# Designing a minibinder against a DUF98 domain

A proline sits just past two consecutive glycines, in a loop leading from a helix into a strand. It is the landmark of this site on a DUF98 domain-containing protein from a Planctomycetota bacterium, the target of an 86-residue helical minibinder. All structures and binding effects described here come from prediction, and none has been measured.

Target sequence: MGPENSNRVELARLLGDFPGEPALGETWLQPGDLPEPANTLLVHHHHMTVTLEAHYGGPVVLLALARRLEGQTYSRKLLLKDSGSGKVILFGIVRIHLDLVTDQVRELIMEEKIPLGRLLIDQGVLRRVERTALLSYPIRQVDRERFQVGNEIHDGTPIYGRLAMLYCDGKPAIELLEVVRPVAPTGGER

Starting binder: NRAREAAARLMEEAREVYERVHRLREEGGASPELLETNDAWRELYREMFQRVRRGESLEELEEIERELRALRRRLRELVEEDEAAA

Predicted starting complex, target first:
């Protein structure tokens, strides 16, 4: 199975945790394919929270949209807001394997008060982030509603995201879809 | 990377004050001076992190680090004033 098929399966798994989450219509990208700021925000192997805080200049605020617990798998659909401007800057779906983290980390995850990257740092978890894929898809009405964007973002404007795996103490504990706030094109060759 | 850790520490130190600024803004209780001071901290932090990305050392960043801490202290004072007025 090729890399795009593997990525497609992983994306479907993340979306499938939330019945009613629409398919994206994704195109898989390489690291040279993303405009700014999506390139800076997505093309790296670091925690998204740290990257977002560096880019926007303020702490992010977590807003949980939905959760699901099935066996040892905890899934969360969420937004991150830039506290400085109040803008929604990320939409995320996470899939957490609770049997691969400690009881204390599990309890903190379930409280849903602290961004995941912060929580893991505070608890001294050895962490490695692996960006496993980059994608785009044409913006849809649900994305406009999530990001609270208007007509400055035209129909069909690409929105950008990534798949990532967060290893906790060497174990692949957390699967991530991370989609960043769309921006109007700055112009340039069409 | 010691400079990236210093930048992360500055953000962590500011988190509590920022959560209160965010709440005041949503409730309509944030004064103009609070918002201006918040914007100043945001822009200075972005500048610091750009310098971190360019490879500046802790020594080169000492002054901007002090400035960020001073702005955070001022933000806390303004937050307390605005909360008391609400």
């Amino acid at each position: 199975m090729g890399p795009e098929n593997s990525n497609r399966v992983e994306l479907a798994r993340l979306l499938g945790d939330f019945p009613g989450e629409p398919a994206l219509g994704e195109t898989w990208l390489q690291p040279g394919d993303l405009p700014e700021p999506a390139n800076t925000l997505l093309v790296h192997h670091h925690h998204m929270t740290v990257t977002l805080e560096a880019h926007y200049g303020g702490p992010v605020v977590l807003l949980a949209l939905a959760r699901r617990l099935e066996g040892q798998t905890y899934s969360r659909k969420l937004l991150l807001k830039d506290s400085g401007s109040g803008k929604v800057i990320l939409f995320g779906i996470v899939r957490i394997h609770l049997d691969l983290v400690t009881d204390q980390v599990r309890e903190l995850i379930m409280e849903e008060k602290i961004p995941l990257g912060r929580l893991l740092i505070d608890q001294g978890v050895l962490r490695r982030v692996e960006r496993t894929a980059l994608l785009s898809y044409p913006i849809r009405q649900v994305d406009r509603e999530r990001f609270q964007v208007g007509n400055e973002i035209h129909d069909g404007t690409p929105i950008y995201g990534r798949l990532a795996m967060l290893y906790c103490d060497g174990k692949p504990a957390i699967e991530l879809l991370e989609v960043v706030r769309p921006v109007a094109p700055t112009g340039g060759e069409r | 990377n010691r400079a990236r850790e210093a930048a992360a520490r500055l953000m962590e130190e500011a988190r509590e004050v920022y959560e209160r600024v965010h709440r005041l803004r949503e409730e309509g209780g944030a004064s103009p001076e609070l918002l201006e001071t918040n914007d100043a901290w945001r822009e200075l932090y972005r500048e610091m992190f750009q310098r971190v990305r360019r490879g500046e050392s802790l020594e080169e960043l000492e002054e901007i680090e002090r400035e960020l801490r001073a702005l955070r202290r001022r933000l806390r004072e303004l937050v307390e004033e605005d909360e008391a007025a609400a």

On the target, the proline is P59, the glycines are G57 and G58, and the preceding helix ends with E53, A54, H55 and Y56. A second loop, S83 to G86, follows K81 and D82, while R118 lies on another helix. Every change is made to the binder, and each variant is built on and compared with the incumbent, the best design so far.

## The end of the target's helix

What happens when N38→E and Y45→T are made together in helix 2? The variant ranks worse than the starting design. Y45 lies against the target's A54 and G57, whereas the shorter threonine reaches only G57, and the binder's R46 loses its hydrogen bond to the backbone of target H55. Position 38 just grazes target G84 either way. Reduced cover over the helix end is a plausible cause, but the two changes cannot be separated.

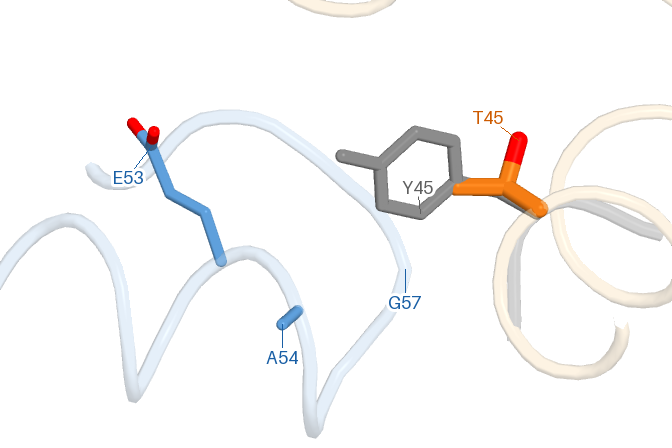
Y45→T near target E53, A54 and G57, with the old side chain gray, the new one orange and the target's residues blue. These views use one predicted model apiece and draw its polar contacts as dashes; the description keeps to bonds found in a majority of the models.

How does R46→E, also in helix 2, fare? It scores far below the incumbent. The arginine rests on the target's H55, Y56 and G57 and hydrogen-bonds to the H55 backbone; with glutamate, no reliable complex is predicted. The C-terminal end of a helix exposes carbonyl oxygens, which probably welcome a positive hydrogen-bond donor and repel a carboxylate.

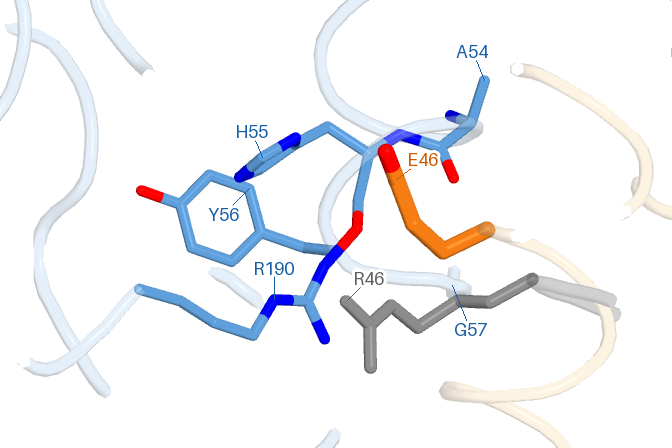
R46→E beside target A54, H55, Y56 and G57.

## The two glycine-containing loops

What does R25→H do in helix 1? The variant is a poorer predicted binder, and its placement on the target is uncertain. R25 donates a hydrogen bond to the backbone of target G84. Histidine is shorter and mostly uncharged, so it may be unable to span that gap.

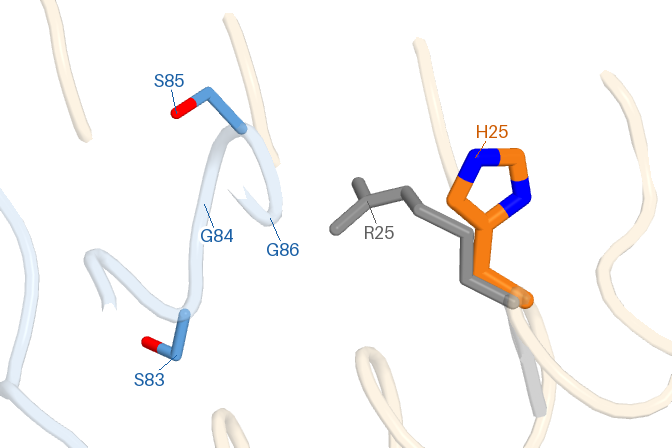
R25→H near target S83 to G86, with the variant laid onto the earlier design's pose.

And R42→Y, in helix 2? This ranks far worse, with no dependable binding mode. R42 ties both target loops together: it lies against G57 and G84, hydrogen-bonds to the Y56 backbone and forms a salt bridge with D82. Tyrosine offers bulk and a hydroxyl but no positive charge, and its rigid ring is unlikely to reproduce that network.

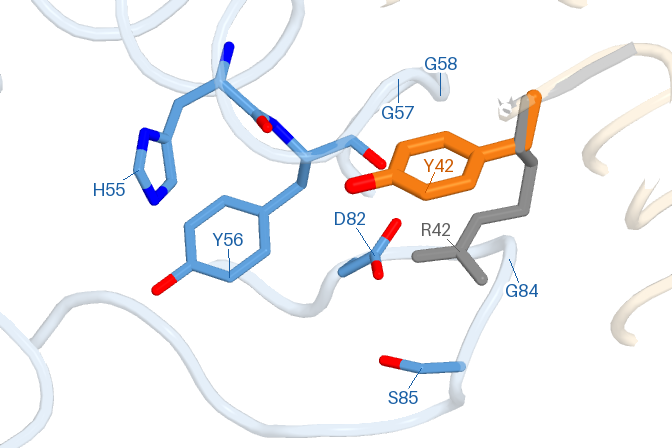
R42→Y among target Y56, G57, D82 and G84, with the variant superimposed on the earlier pose.

What follows from Y18→R in helix 1? The result is a far poorer predicted binder, which the modelling cannot place with confidence. The tyrosine ring covers the target's G58 and P59. Glycine leaves flat backbone exposed and proline presents a nonpolar ring, a surface that probably suits an aromatic face better than a flexible, charged chain.

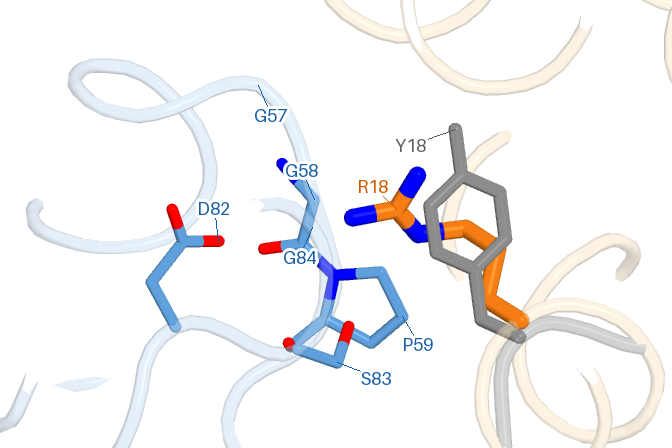
Y18→R near target G58 and P59, with the variant overlaid on the earlier pose.

How do R4→W and Y18→W fare together in helix 1? The pair scores below the incumbent. Where R4 only brushes target H46, W4 lies against H44 and H46 and hydrogen-bonds to the latter. W18 adds target G57 to G58 and P59. However, the binder shifts, and three interactions go: its M11 with target P59, its E12 with R118, and its R25 with G84. The new contacts seem to come at the expense of the existing fit, though either tryptophan could be responsible.

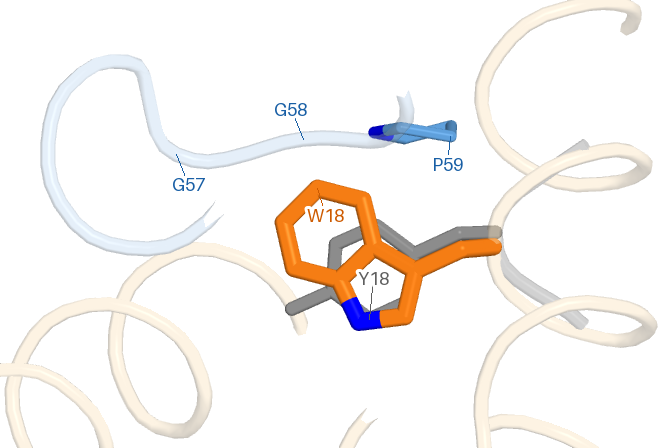
Y18→W at target G57, G58 and P59, with the old binder laid onto the new pose.

What about M11→V in helix 1? It ranks about level with the incumbent. Methionine touches the target's E53, G58 and P59, and valine keeps all but G58, while the binder's R15 gains a hydrogen bond to the backbone of target V60. A smaller nonpolar side chain apparently suffices here.

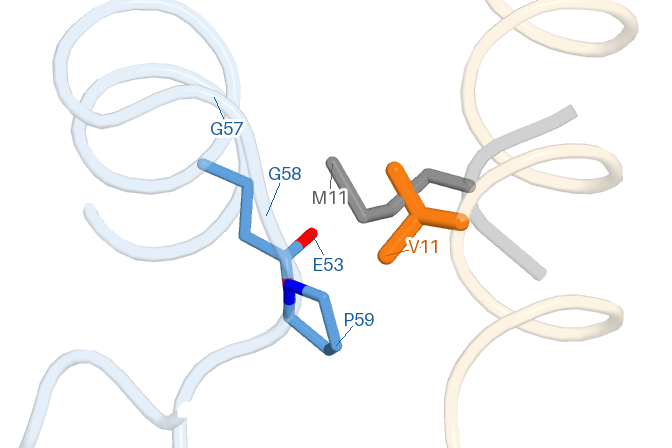
M11→V beside target E53, G58 and P59.

Where do Y18→F in helix 1 and W41→S in helix 2 leave the design? It scores much the same. F18 stays on target P59 but lets go of G58, and S41 gives up tryptophan's faint touch on G57. The binder's M11 moves from target E53 and P59 to G57, and its H22 settles against V61 and S83. Gains and losses may balance, but a level result for a pair does not show that each change is neutral.

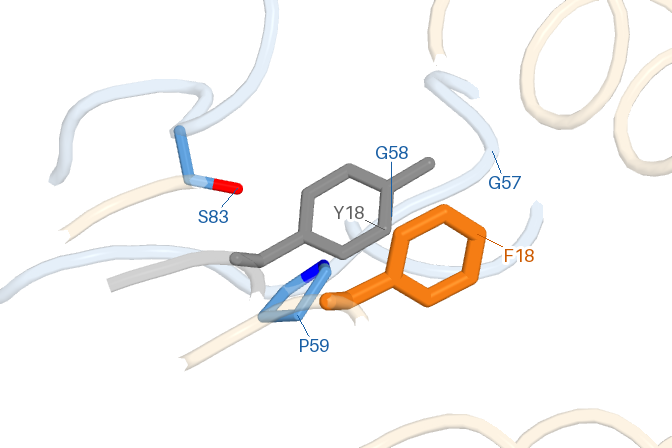
Y18→F near target G57, G58, P59 and S83.

## Around the target's helix and beyond

What is the effect of F49→L in helix 2? The variant scores far below the incumbent and yields no trustworthy complex. F49 rests on the target's A54, its only partner. Leucine is also hydrophobic, so the ring's breadth or reach may be what matters over so small a residue. A single contact does not fully explain a loss this large.

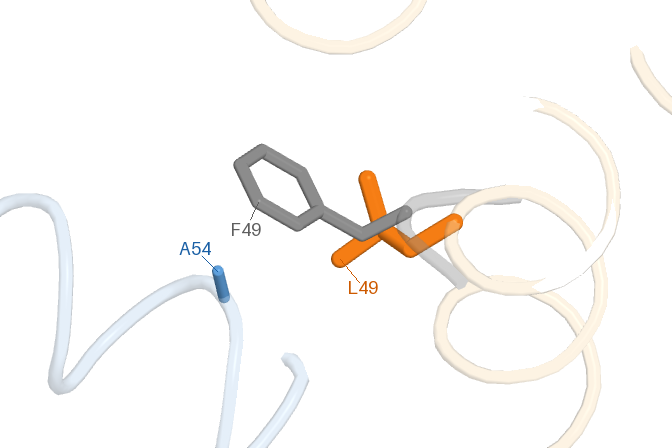
F49→L next to target A54.

How does the design respond to R15→K in helix 1 with R42→N in helix 2? It ranks far worse, and its position on the target is unresolved. R15 forms a salt bridge with target E53 and lies on P59, despite the like charge of R118 nearby. Lysine retains the charge but not the flat guanidinium group. Asparagine has neither the charge nor the length that R42 uses to link target Y56 and D82. Given the tyrosine result, losing R42 could be enough, leaving the effect of lysine unknown.

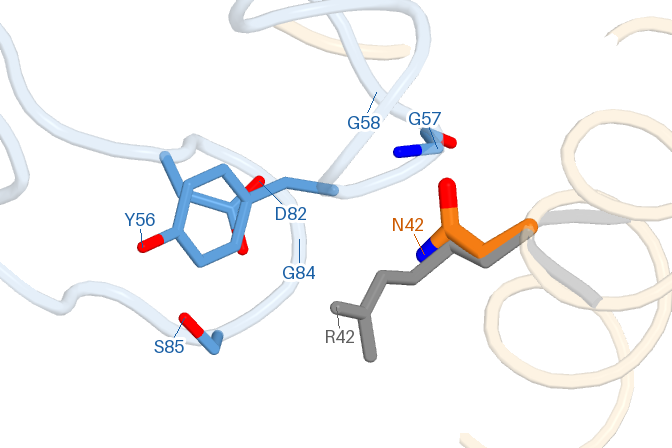
R42→N near target Y56, G57, D82 and G84, with the variant placed on the earlier pose.

What comes of N1→S, at the binder's N-terminus? The variant scores on a par with the incumbent. Neither residue holds a contact with the target. The binder's R15 picks up a hydrogen bond to target V60 and its H22 meets S83, but these distant differences may simply be variation between models.

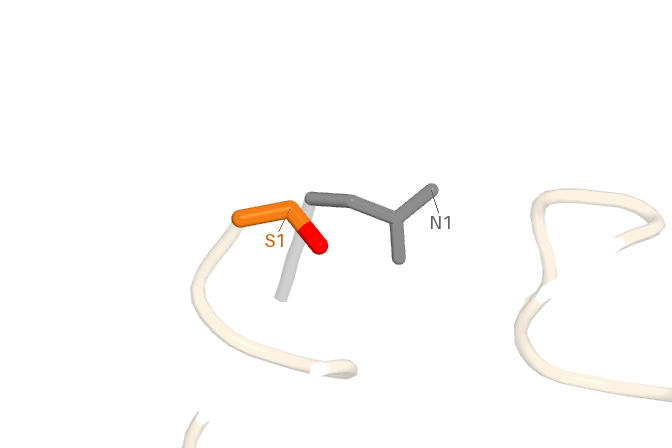
N1→S, with no target residue close enough to be drawn.

## The face toward G84 and R118

What does Y18→F do alone? It gives a better predicted binder, which becomes the incumbent. The ring keeps the target's G58 and P59 and now touches G84 too. Without the hydroxyl, it may sit more comfortably between the loops, with no polar group to satisfy. The earlier level result therefore suggests that W41→S cancels this benefit.

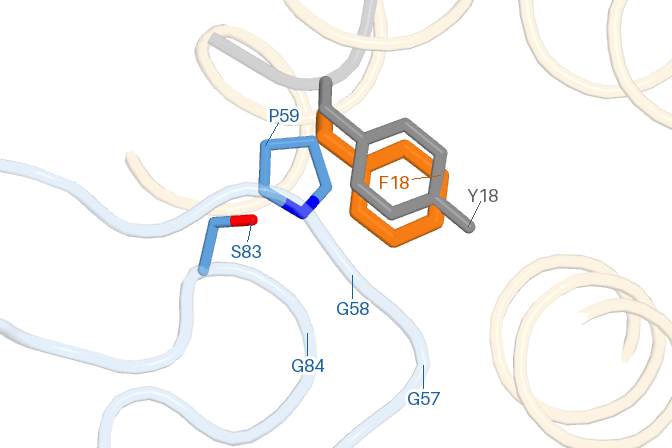
Y18→F among target G58, P59, S83 and G84.

With F18 in place, how does N38→Q in helix 2 fare? It scores above the incumbent and is carried forward. In the F18 design, N38 hydrogen-bonds to the backbone of target G84, whereas glutamine only skims that residue. The contacts thus do not explain the gain. Glutamine generally favors helices more than asparagine does, which might contribute.

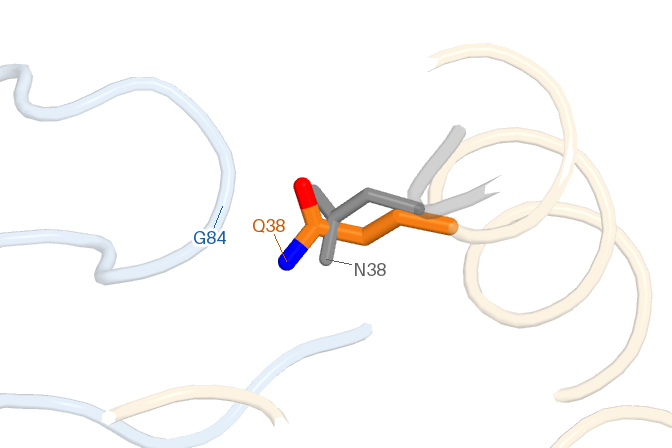
N38→Q beside target G84.

What happens with E12→A in helix 1? The ranking is essentially unchanged, and E12 stays. Alanine removes the salt bridge with target R118. The binder's R15 also loses its bridge to target E53, and its F18 leaves G84. These ion pairs may add little net benefit, as is common where water competes for charged groups.

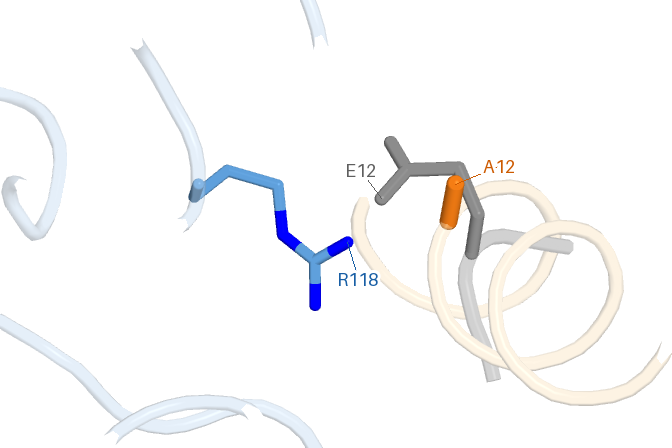
E12→A opposite target R118.

## The binder's periphery

How does Q50→R in helix 2 compare? It scores about the same and is not adopted. Although it directly follows the binder's F49, neither glutamine nor arginine engages the target steadily, so the added charge appears to have no partner.

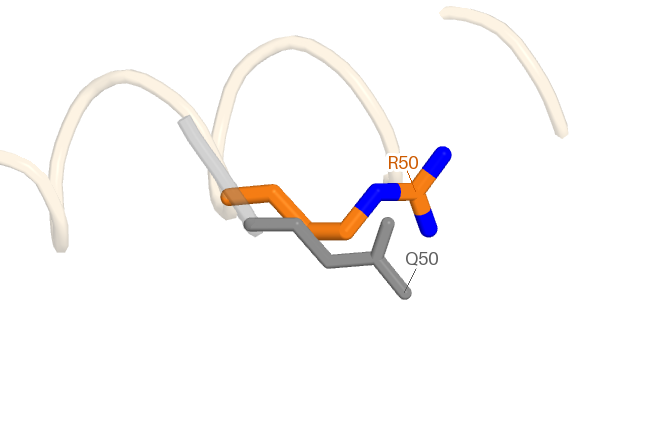
Q50→R, with no target residue within drawing distance.

And the charge reversal R76→E in helix 3? This too ranks level, leaving the incumbent in place. Neither side chain makes a lasting target contact. The contrast with R46→E suggests that the location of a charge counts for more than the binder's net charge.

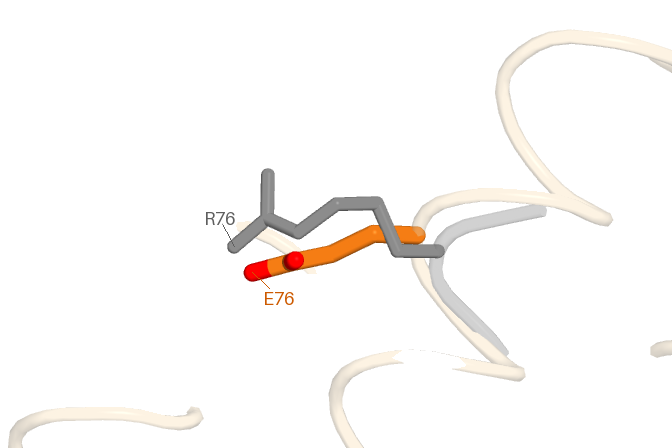
R76→E, with no target residue near enough to appear.

## Alongside S83

What do R4→E and H22→L achieve together in helix 1? The variant ranks better and takes over as incumbent. E4 gives up arginine's marginal contact with target H46, while L22 rests on S83, which histidine hardly reaches in the preceding incumbent. The binder's F18 regains contact with target G58. Its R25 moves its backbone hydrogen bond from target G84 to S85 and also lies against that serine. A closer fit along this loop is a reasonable explanation, but neither change is tested alone, so the credit belongs to the pair.

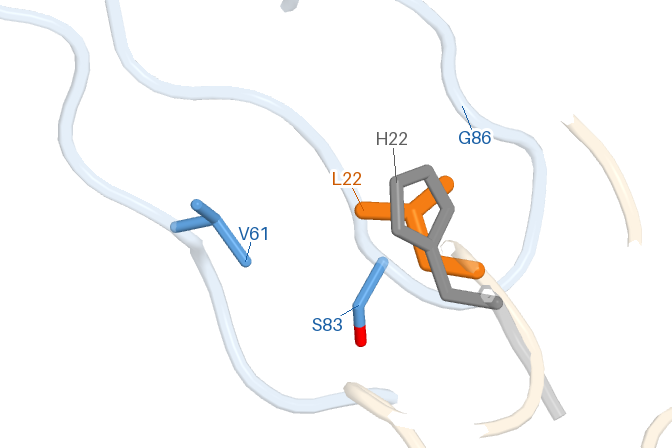
H22→L near target V61, S83 and G86.

What results from L22→Q in helix 1 with R42→V in helix 2? The combination is a far poorer predicted binder and is dropped. Glutamine retains only a trace of leucine's contact with target S83. Valine touches G57 but loses G84, the Y56 hydrogen bond and the D82 salt bridge. The binder's R25 also parts from target S85, and a new contact between its F49 and target V50 does not compensate. The collapse of the R42 network fits the other results at that position, although L22→Q may add to the cost.

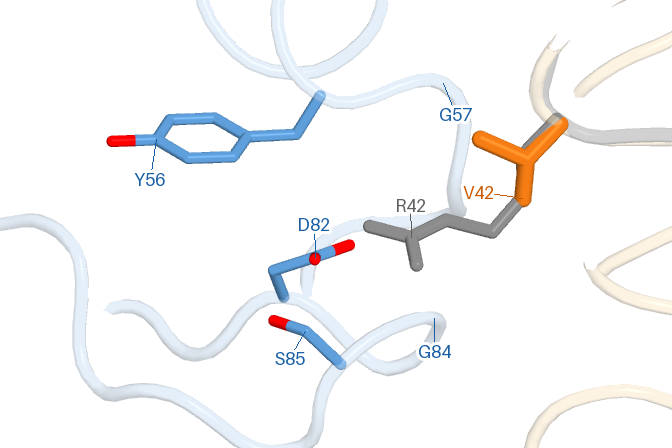
R42→V among target Y56, G57, D82, G84 and S85.

## The whole interface

The best design carries R4→E, Y18→F, H22→L and N38→Q. It scores far above the starting design, and its interface is predicted with confidence.

Final binder: NRAEEAAARLMEEAREVFERVLRLREEGGASPELLETQDAWRELYREMFQRVRRGESLEELEEIERELRALRRRLRELVEEDEAAA

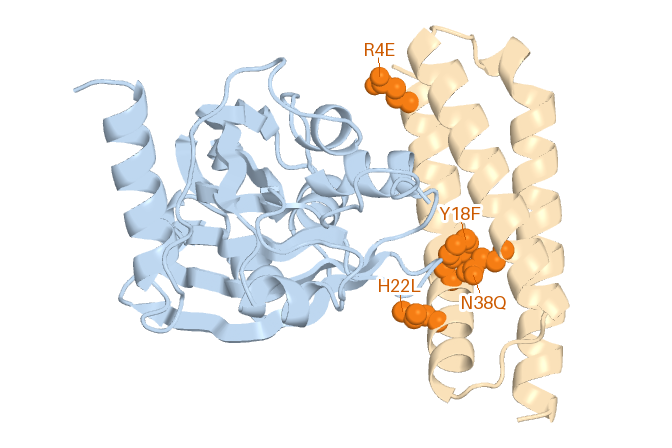
The final complex, with the target pale blue, the binder pale orange and the side chains that differ from the start as orange spheres.

The predictions favor a binder that addresses exposed target backbone with arginines and covers small target residues with aromatic rings. Binder R42 links target Y56 and D82, R46 meets the helix end at H55, and R25 reaches the loop at S85. Phenylalanine is the preferred residue tested at binder position 18, where it spans target G58, P59, S83 and G84, and it is favored over leucine at position 49, above target A54.

Around this core, the predictions support glutamine at binder position 38 and leucine at 22, the latter gained only together with E4. Position 11 accepts methionine or valine. Binder R15 pairs with target E53 and the V60 backbone, and E26 with K81, but neither is tested alone. The salt bridge from binder E12 to target R118 appears dispensable, and positions 1, 50 and 76 tolerate the changes tried.

The predictions argue against an acid at binder position 46, arginine at 18, histidine at 25 and giving up R42 or F49. They also suggest caution with added bulk that shifts the binder, since a side chain can gain contacts while the design as a whole ranks worse.